Q: The target is a thioredoxin-dependent peroxiredoxin from Pseudomonadota: MKPALSRSGLAALALLALAAAAAAQESPTTGQPAPDFRLQDQNGEWHSLSDYRGKWVVMYFYPKDNTPGCTTQACELRDNIFAFREVGAVILGVSVDDVTSHKEFAEEYSLPFPILADAEKKVATRYGVLTKFLGMMELARRDTFLIDPQGRIAKHYVKVDPEGHSEMVLADLKALVAGKPDGKSG

The starting design is a 69-residue minibinder: QRYTREEMREILMESFREALRQRRQQQGQQTEEQRQEARRLQRLAPQAIDQFMDTDDPEAFEEQLQQQQ

Backbone model:
Amino acid sequence: MKPALSRSGLAALALLALAAAAAAQESPTTGQPAPDFRLQDQNGEWHSLSDYRGKWVVMYFYPKDNTPGCTTQACELRDNIFAFREVGAVILGVSVDDVTSHKEFAEEYSLPFPILADAEKKVATRYGVLTKFLGMMELARRDTFLIDPQGRIAKHYVKVDPEGHSEMVLADLKALVAGKPDGKSG
Amino acid sequence: QRYTREEMREILMESFREALRQRRQQQGQQTEEQRQEARRLQRLAPQAIDQFMDTDDPEAFEEQLQQQQ
């Protein structure tokens, strides 16, 4: 007598786990709903994507707190914060570092926006940006997603150069916002 | 609390060593090929970490190695 259910159940569970892992590795495309999240910032405060309905969200992933490139990127975004706010945007940083690391990083460089701790790596996985350093350490790739006020992906920047990224994103946001009826060259 | 470049390098080196230990535990009895790969990664880690700190791109070192092949 073969307990066919038990062998079929094990095979089905293995196949489902593999399929789920494969699906979670792709980045969302323009026009699709941005994957939800619920993460703590450097002050332990919880943030979800739905908290930001009605605003543009610049969600930038980065590999690791305190490295030179991550510092440059964060500081350039900080230095442009009022320009982002003027166009109705908020900035969210995300890395796999924990809340304690984020608190030190944000205090050292006076970062005025939330940096979210994806220590379980689930959000980086859902956004398709989790990668491995030398095949070993899991870190987020340096990708940025623009998310519109309805929670849909408007643009995905892949493997960005930290220098000048803030200005590029700001210019793109201004162009997207200016697509409303008051454009000068109409 | 600010980290010097050397302090950050040591933090990353220790994180990498811990990741190697965890992989070894997950593999159980390693094949000779797995042992050779672990030794190779351990030799490459200092240079890869320096390049990561310079470029802040976790994939850049391996991409350069592929280009040299």

How does it sit on the target?

A: All structures and binding effects here are computed, not measured. The binder's three helices gather nonpolar side chains around target Phe133, Leu134 and Met136. Binder Asp56 pairs with target Arg142, and binder Asp57, Glu59 and Glu63 with target Lys159. Each trial makes replacements in the best binder so far, called the reference.

Q: The first trial puts valine in place of Gln51, which has no lasting contact, and aspartate in place of Glu62, which rests on target Leu134. Where does it land relative to the start?

A: Above it in predicted binding, so it becomes the reference. Val51 stays clear of the target, Asp62 only grazes target Leu134 and Gly135, and binder Asp56 loses its salt bridge. These contacts don't explain the gain.

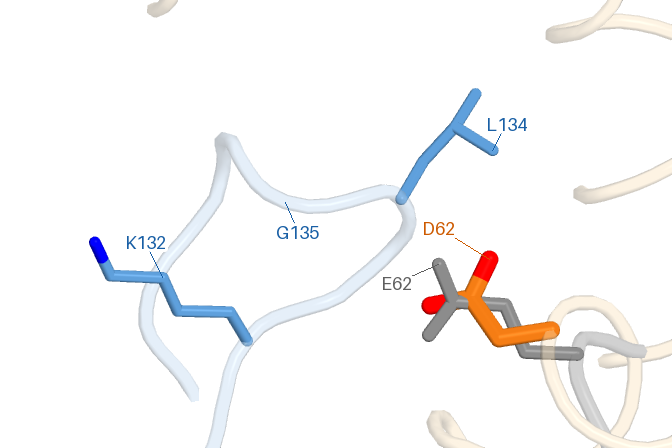
Aspartate (orange) in place of Glu62 (gray), with target Lys132, Leu134 and Gly135 (blue). In every panel, a dashed line is a polar contact in that particular model; the text goes by what most predictions agree on, which may be fewer bonds.

Q: Binder Phe52 touches target Pro63, Thr67, Phe133 and Leu139. With leucine in its place, would the complex be more or less stable?

A: About equally stable in the model, so the reference stands. Leucine keeps only target Phe133, but binder Asp56 regains its salt bridge, perhaps compensating.

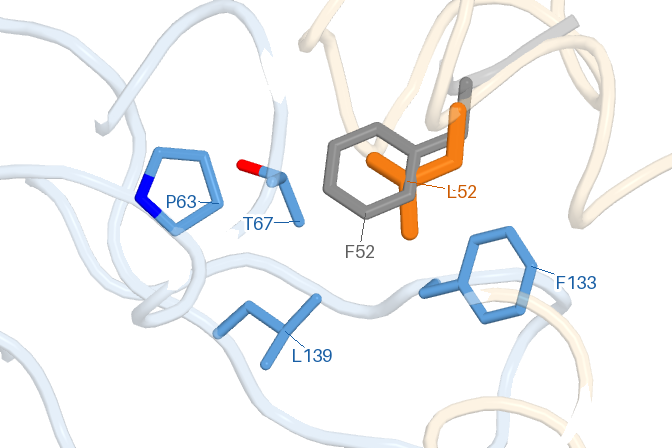
Leucine in place of Phe52, with target Pro63, Thr67, Phe133 and Leu139.

Q: Is arginine in place of Gln22, which has no regular target partner, expected to enhance or reduce affinity?

A: Expected to do neither. Arginine finds no partner either, which is probably why.

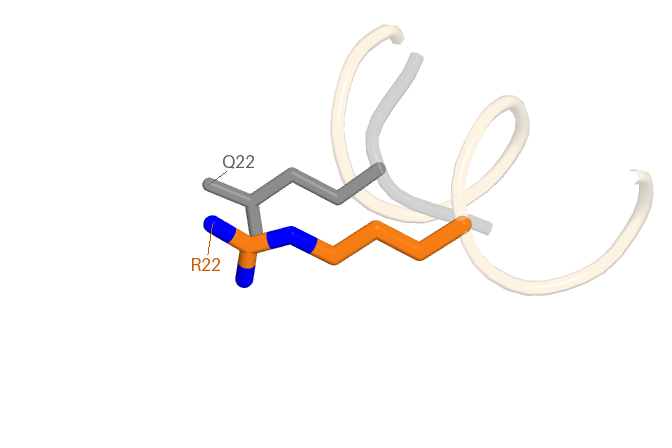
Arginine in place of Gln22, with no target residue nearby.

Q: Binder Tyr3 lies against target Asn66. Is binding worse with arginine in its place?

A: No, the predictions are comparable. Arginine keeps that contact and adds a salt bridge to target Glu104. Such pairs may earn little when water competes for the charges.

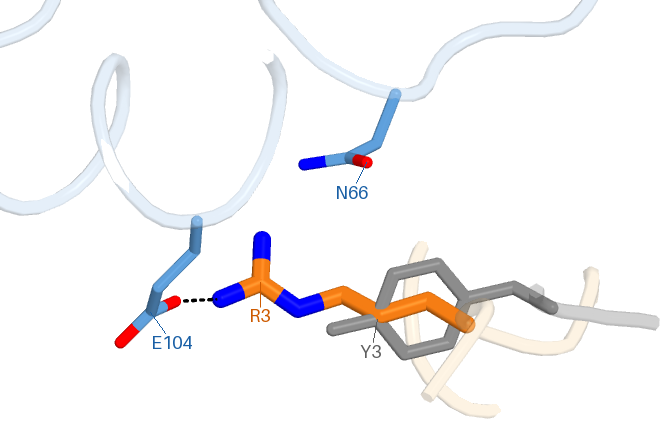
Arginine in place of Tyr3, with target Asn66 and Glu104.

Q: Take glutamine in place of Met8, which touches target Asn66 and Thr67, and arginine in place of Phe52, which nestles by target Phe133. Do they help or hurt?

A: They hurt predicted binding badly. No reliable arrangement of the complex emerges, so the new contacts are unknown. Burying a charge among nonpolar groups is a plausible cost, though either replacement could be responsible.

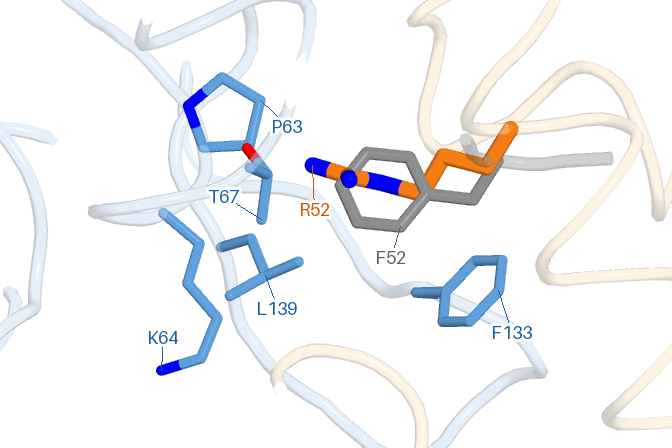
Arginine in place of Phe52, with target Pro63, Thr67, Phe133 and Leu139.

Q: Binder Arg2 meets target Glu108 and Tyr109, binder Phe16 meets target Phe133, Leu134 and Met136, and binder Glu59 meets target Thr131 and Lys159. Where does a variant with tyrosine, isoleucine and aspartate in their respective places land?

A: On par with the reference, as modelled. Ile16 keeps only target Phe133, and Asp59 loses the salt bridge. Tyr2 retains both neighbours, and binder Gln1 gains a backbone hydrogen bond to target Glu108, possibly offsetting the losses.

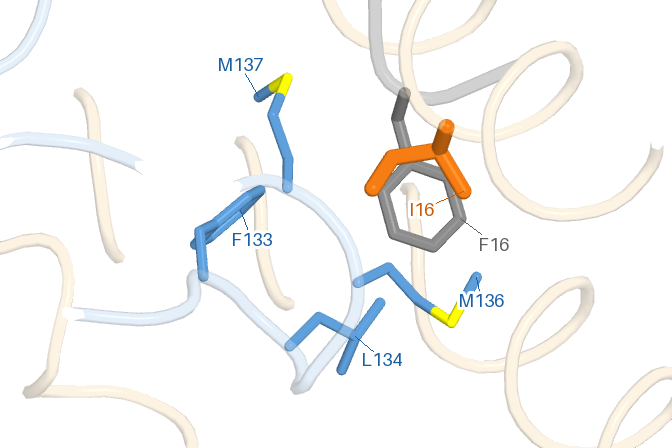
Isoleucine in place of Phe16, with target Phe133, Leu134, Met136 and Met137.

Q: Next come tyrosine in place of both Ala48 and Phe52, neighbours of target Phe133, and glutamine in place of Asp57, a partner of target Lys159. Is the complex more or less stable?

A: Far less stable, by prediction. Both tyrosines still reach target Phe133, and Tyr52 hydrogen-bonds to target Thr67, but Gln57 cannot keep the salt bridge. Crowding or the lost charge may be to blame.

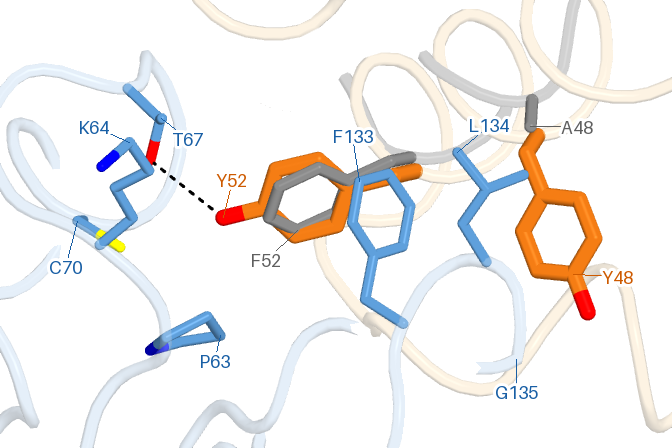
Tyrosine in place of Phe52 and Ala48, with target Pro63, Thr67, Phe133 and Leu134.

Q: Binder Leu41 and Phe61 lean on target Leu134, while binder Asp56 hydrogen-bonds to target Gly69 and Arg142. Should valine in place of Leu41, arginine in place of Asp56 and asparagine in place of Phe61 enhance or reduce affinity?

A: They are expected to reduce it sharply, and the binder's placement becomes uncertain. Possible causes are thinner nonpolar cover and a positive charge near target Arg142.

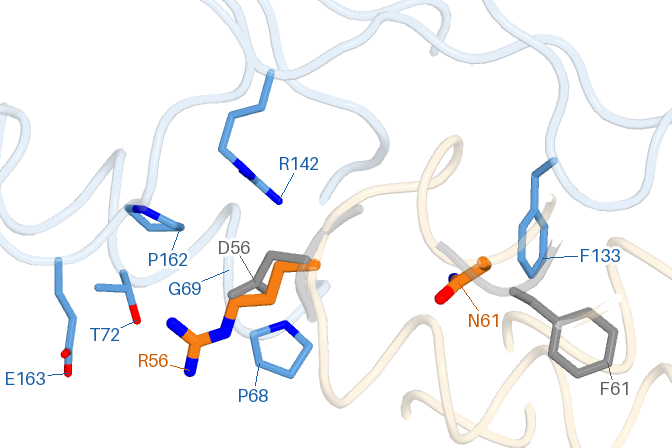
Arginine in place of Asp56 and asparagine in place of Phe61, with target Gly69, Phe133 and Arg142.

Q: Consider threonine in place of Ala38, glutamine in place of Val51 and serine in place of Thr55, all positions without lasting target contact. Is binding worse?

A: Yes, it is predicted to be worse. The new residues also stay off the target, yet contacts elsewhere fall away, including binder Phe16 with target Phe133. That suggests an indirect effect through the binder's shape.

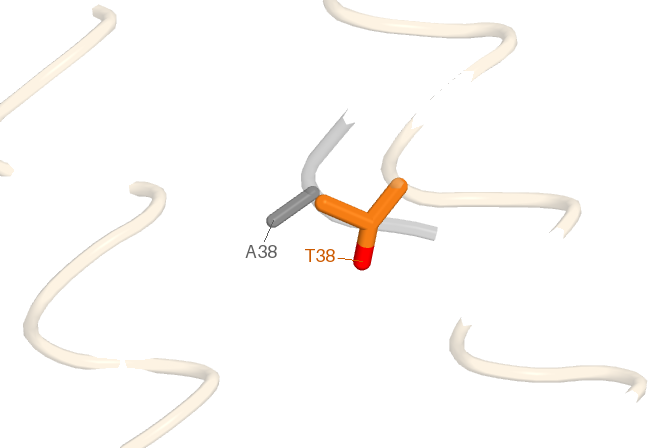
Threonine in place of Ala38, with no target residue nearby.

Q: Binder Ser15 touches target Met137. Does aspartate in its place help or hurt?

A: It helps in the model, and this becomes the reference. Asp15 forms a salt bridge with target Lys64, and binder Phe16 now reaches target Met137. Matching the lysine's positive charge is the likely benefit.

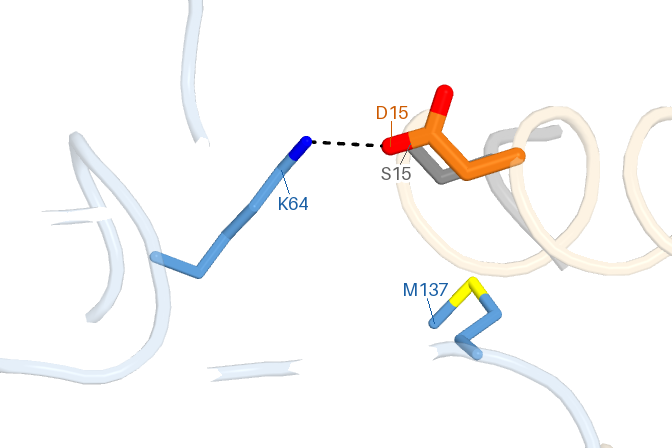
Aspartate in place of Ser15, with target Lys64 and Met137.

Q: Now take leucine in place of Phe52, leucine in place of Met53 and glycine in place of Asp56. Their old contacts include target Phe133, Pro68 and Gly69, respectively. Where does this land?

A: Above the reference in predicted binding, so all three carry forward. Leu52 touches target Phe133, Leu53 meets target Thr67, and Gly56 keeps a backbone hydrogen bond to target Arg142. Binder Pro58 gains target Thr131 and Leu139, so the loop may settle more snugly. Leu52 alone is neutral on the earlier reference, which points to the other replacements or the combination.

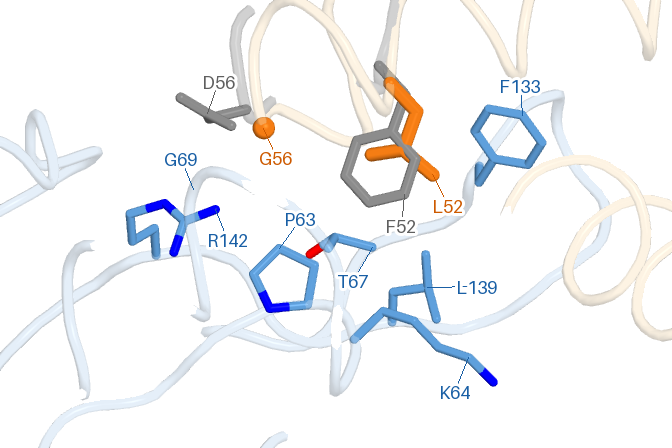
Leucine in place of Phe52 and glycine in place of Asp56, with target Thr67, Gly69, Phe133 and Arg142.

Q: Binder Gln1 hydrogen-bonds through its backbone to target Glu108, and binder Ala48 abuts target Phe133 and Leu134. Would glycine in place of each make the complex more or less stable?

A: Its computed stability is about equal, so the reference stays. Both glycines merely brush the target, suggesting that the old contacts contribute little.

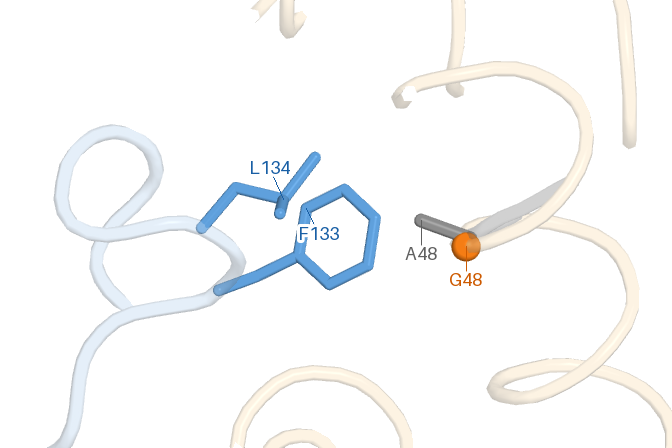
Glycine in place of Ala48, with target Phe133 and Leu134.

Q: Glycine in place of Gln1 returns, with tyrosine in place of Arg23 and glutamate in place of Gln26. Arg23 touches target Met136 and hydrogen-bonds to target Gly135, while Gln26 has no steady partner. Is this enhancing or reducing?

A: Expected to be neither. Gly1 skims the target and Glu26 stays clear. Tyr23 loses the hydrogen bond but still covers target Met136, which may suffice.

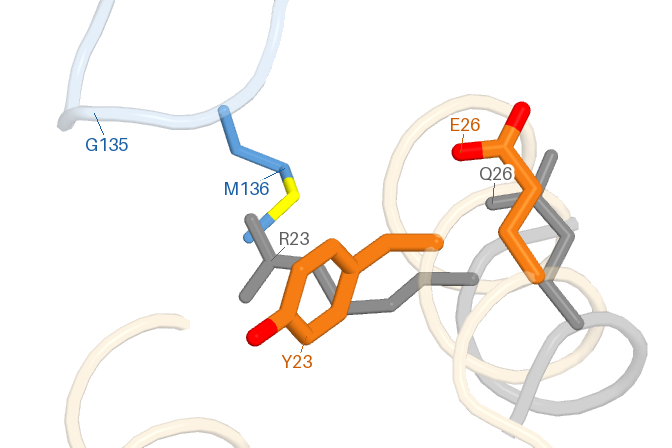
Tyrosine in place of Arg23 and glutamate in place of Gln26, with target Gly135 and Met136.

Q: Binder Leu12, Leu44 and Glu63 contact target Lys64, Leu134 and Lys159, respectively. Is binding worse with methionine, lysine and aspartate in their places?

A: Yes, the prediction is worse. Met12 and Lys44 keep those neighbours, but the shorter Asp63 loses the salt bridge. That loss, or a charge beside nonpolar target Leu134, could account for it.

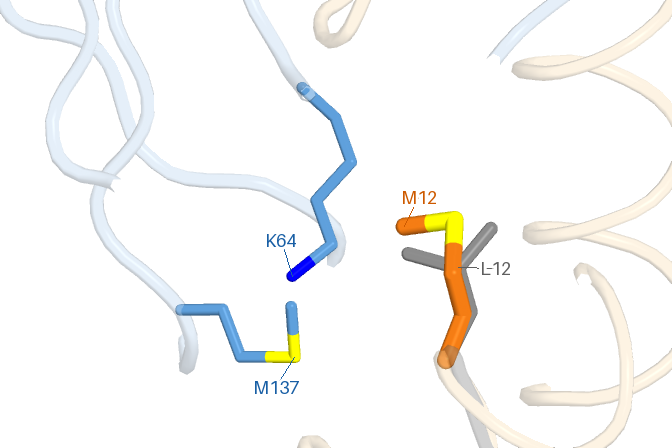
Methionine in place of Leu12, with target Lys64 and Met137.

Q: Binder Ala45 only grazes target Leu134. Does methionine in its place help or hurt?

A: Neither, as modelled. Methionine makes the same glancing contact, so its length apparently adds little.

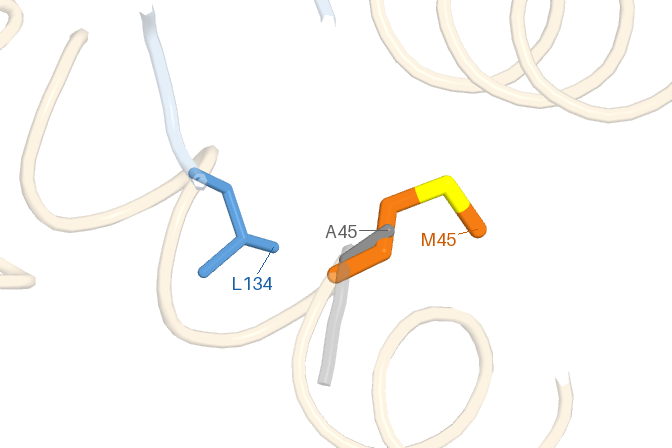
Methionine in place of Ala45, with target Leu134.

Q: Binder Arg2 pairs with target Glu104, binder Asp15 with target Lys64, and binder Leu52 rests on target Phe133. Where does a variant with histidine, isoleucine and glutamine in their respective places land?

A: Far below the reference in the predictions, with no dependable structure to inspect. Giving up charge pairs while making a nonpolar contact polar is probably too costly, but the effects can't be separated.

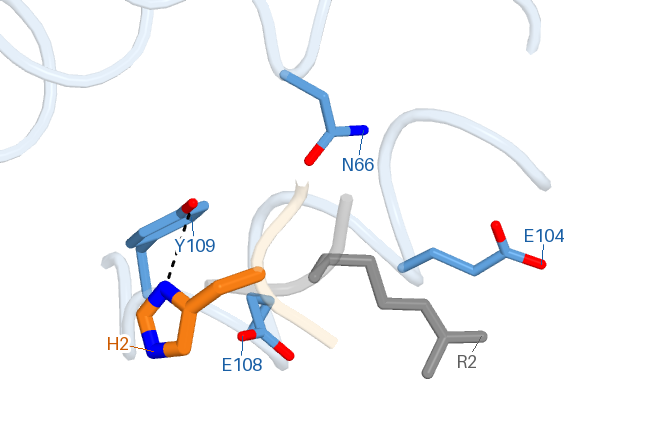
Histidine in place of Arg2, with target Asn66, Glu104, Glu108 and Tyr109.

Q: Take valine in place of Ile11, which brushes target Lys64, threonine in place of Asp15, which pairs with that lysine, and leucine in place of Ile49, which touches target Phe133. Is the complex more or less stable?

A: Less stable, by prediction. Val11 loses touch, Leu49 keeps its neighbour, and Thr15 retains only target Met137. The missing salt bridge is a likely contributor, given the earlier gain from Asp15 alone.

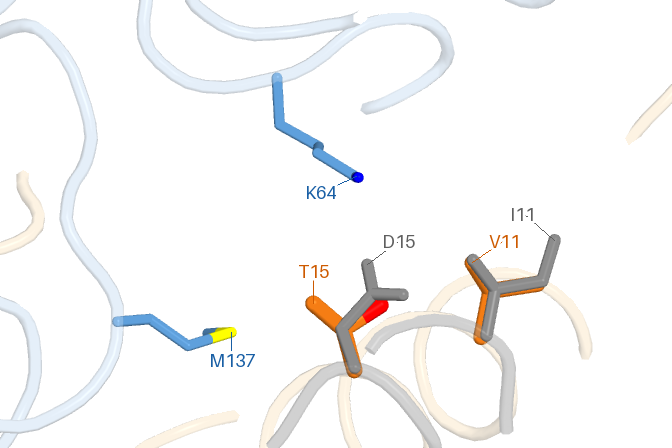
Threonine in place of Asp15 and valine in place of Ile11, with target Lys64 and Met137.

Q: Which design comes out best overall?

A: The one carrying Asp15, Val51, Leu52, Leu53, Gly56 and Asp62, which has a confidently modelled interface and is predicted to bind far better than the start: QRYTREEMREILMEDFREALRQRRQQQGQQTEEQRQEARRLQRLAPQAIDVLLDTGDPEAFDEQLQQQQ

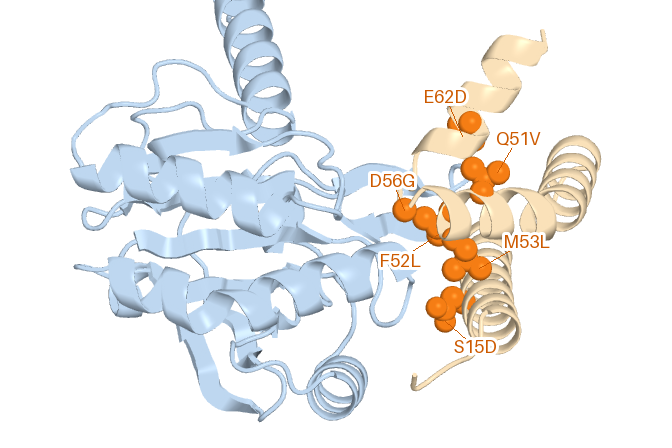
The final complex, with the target pale blue, the binder pale orange and the replaced side chains as orange spheres.

Q: What does this target want from a binder?

A: The predictions favor nonpolar cover for target Phe133, Leu134 and Met136, supplied by binder Phe16, Leu20, Leu41, Leu44, Ile49, Leu52 and Phe61. Around it they favor acidic residues facing the target's lysines: aspartate at binder position 15 for Lys64, the clearest single gain, and probably binder Asp57 and Glu63 for Lys159. Leucines at binder positions 52 and 53 with glycine at 56 do well together.

They disfavor polar or charged side chains at binder position 52, positive charge at 44 or 56, and losing the acid at 15, though each warning comes from combined replacements. Extra bulk at 45 or a salt bridge from position 3 brings no predicted benefit.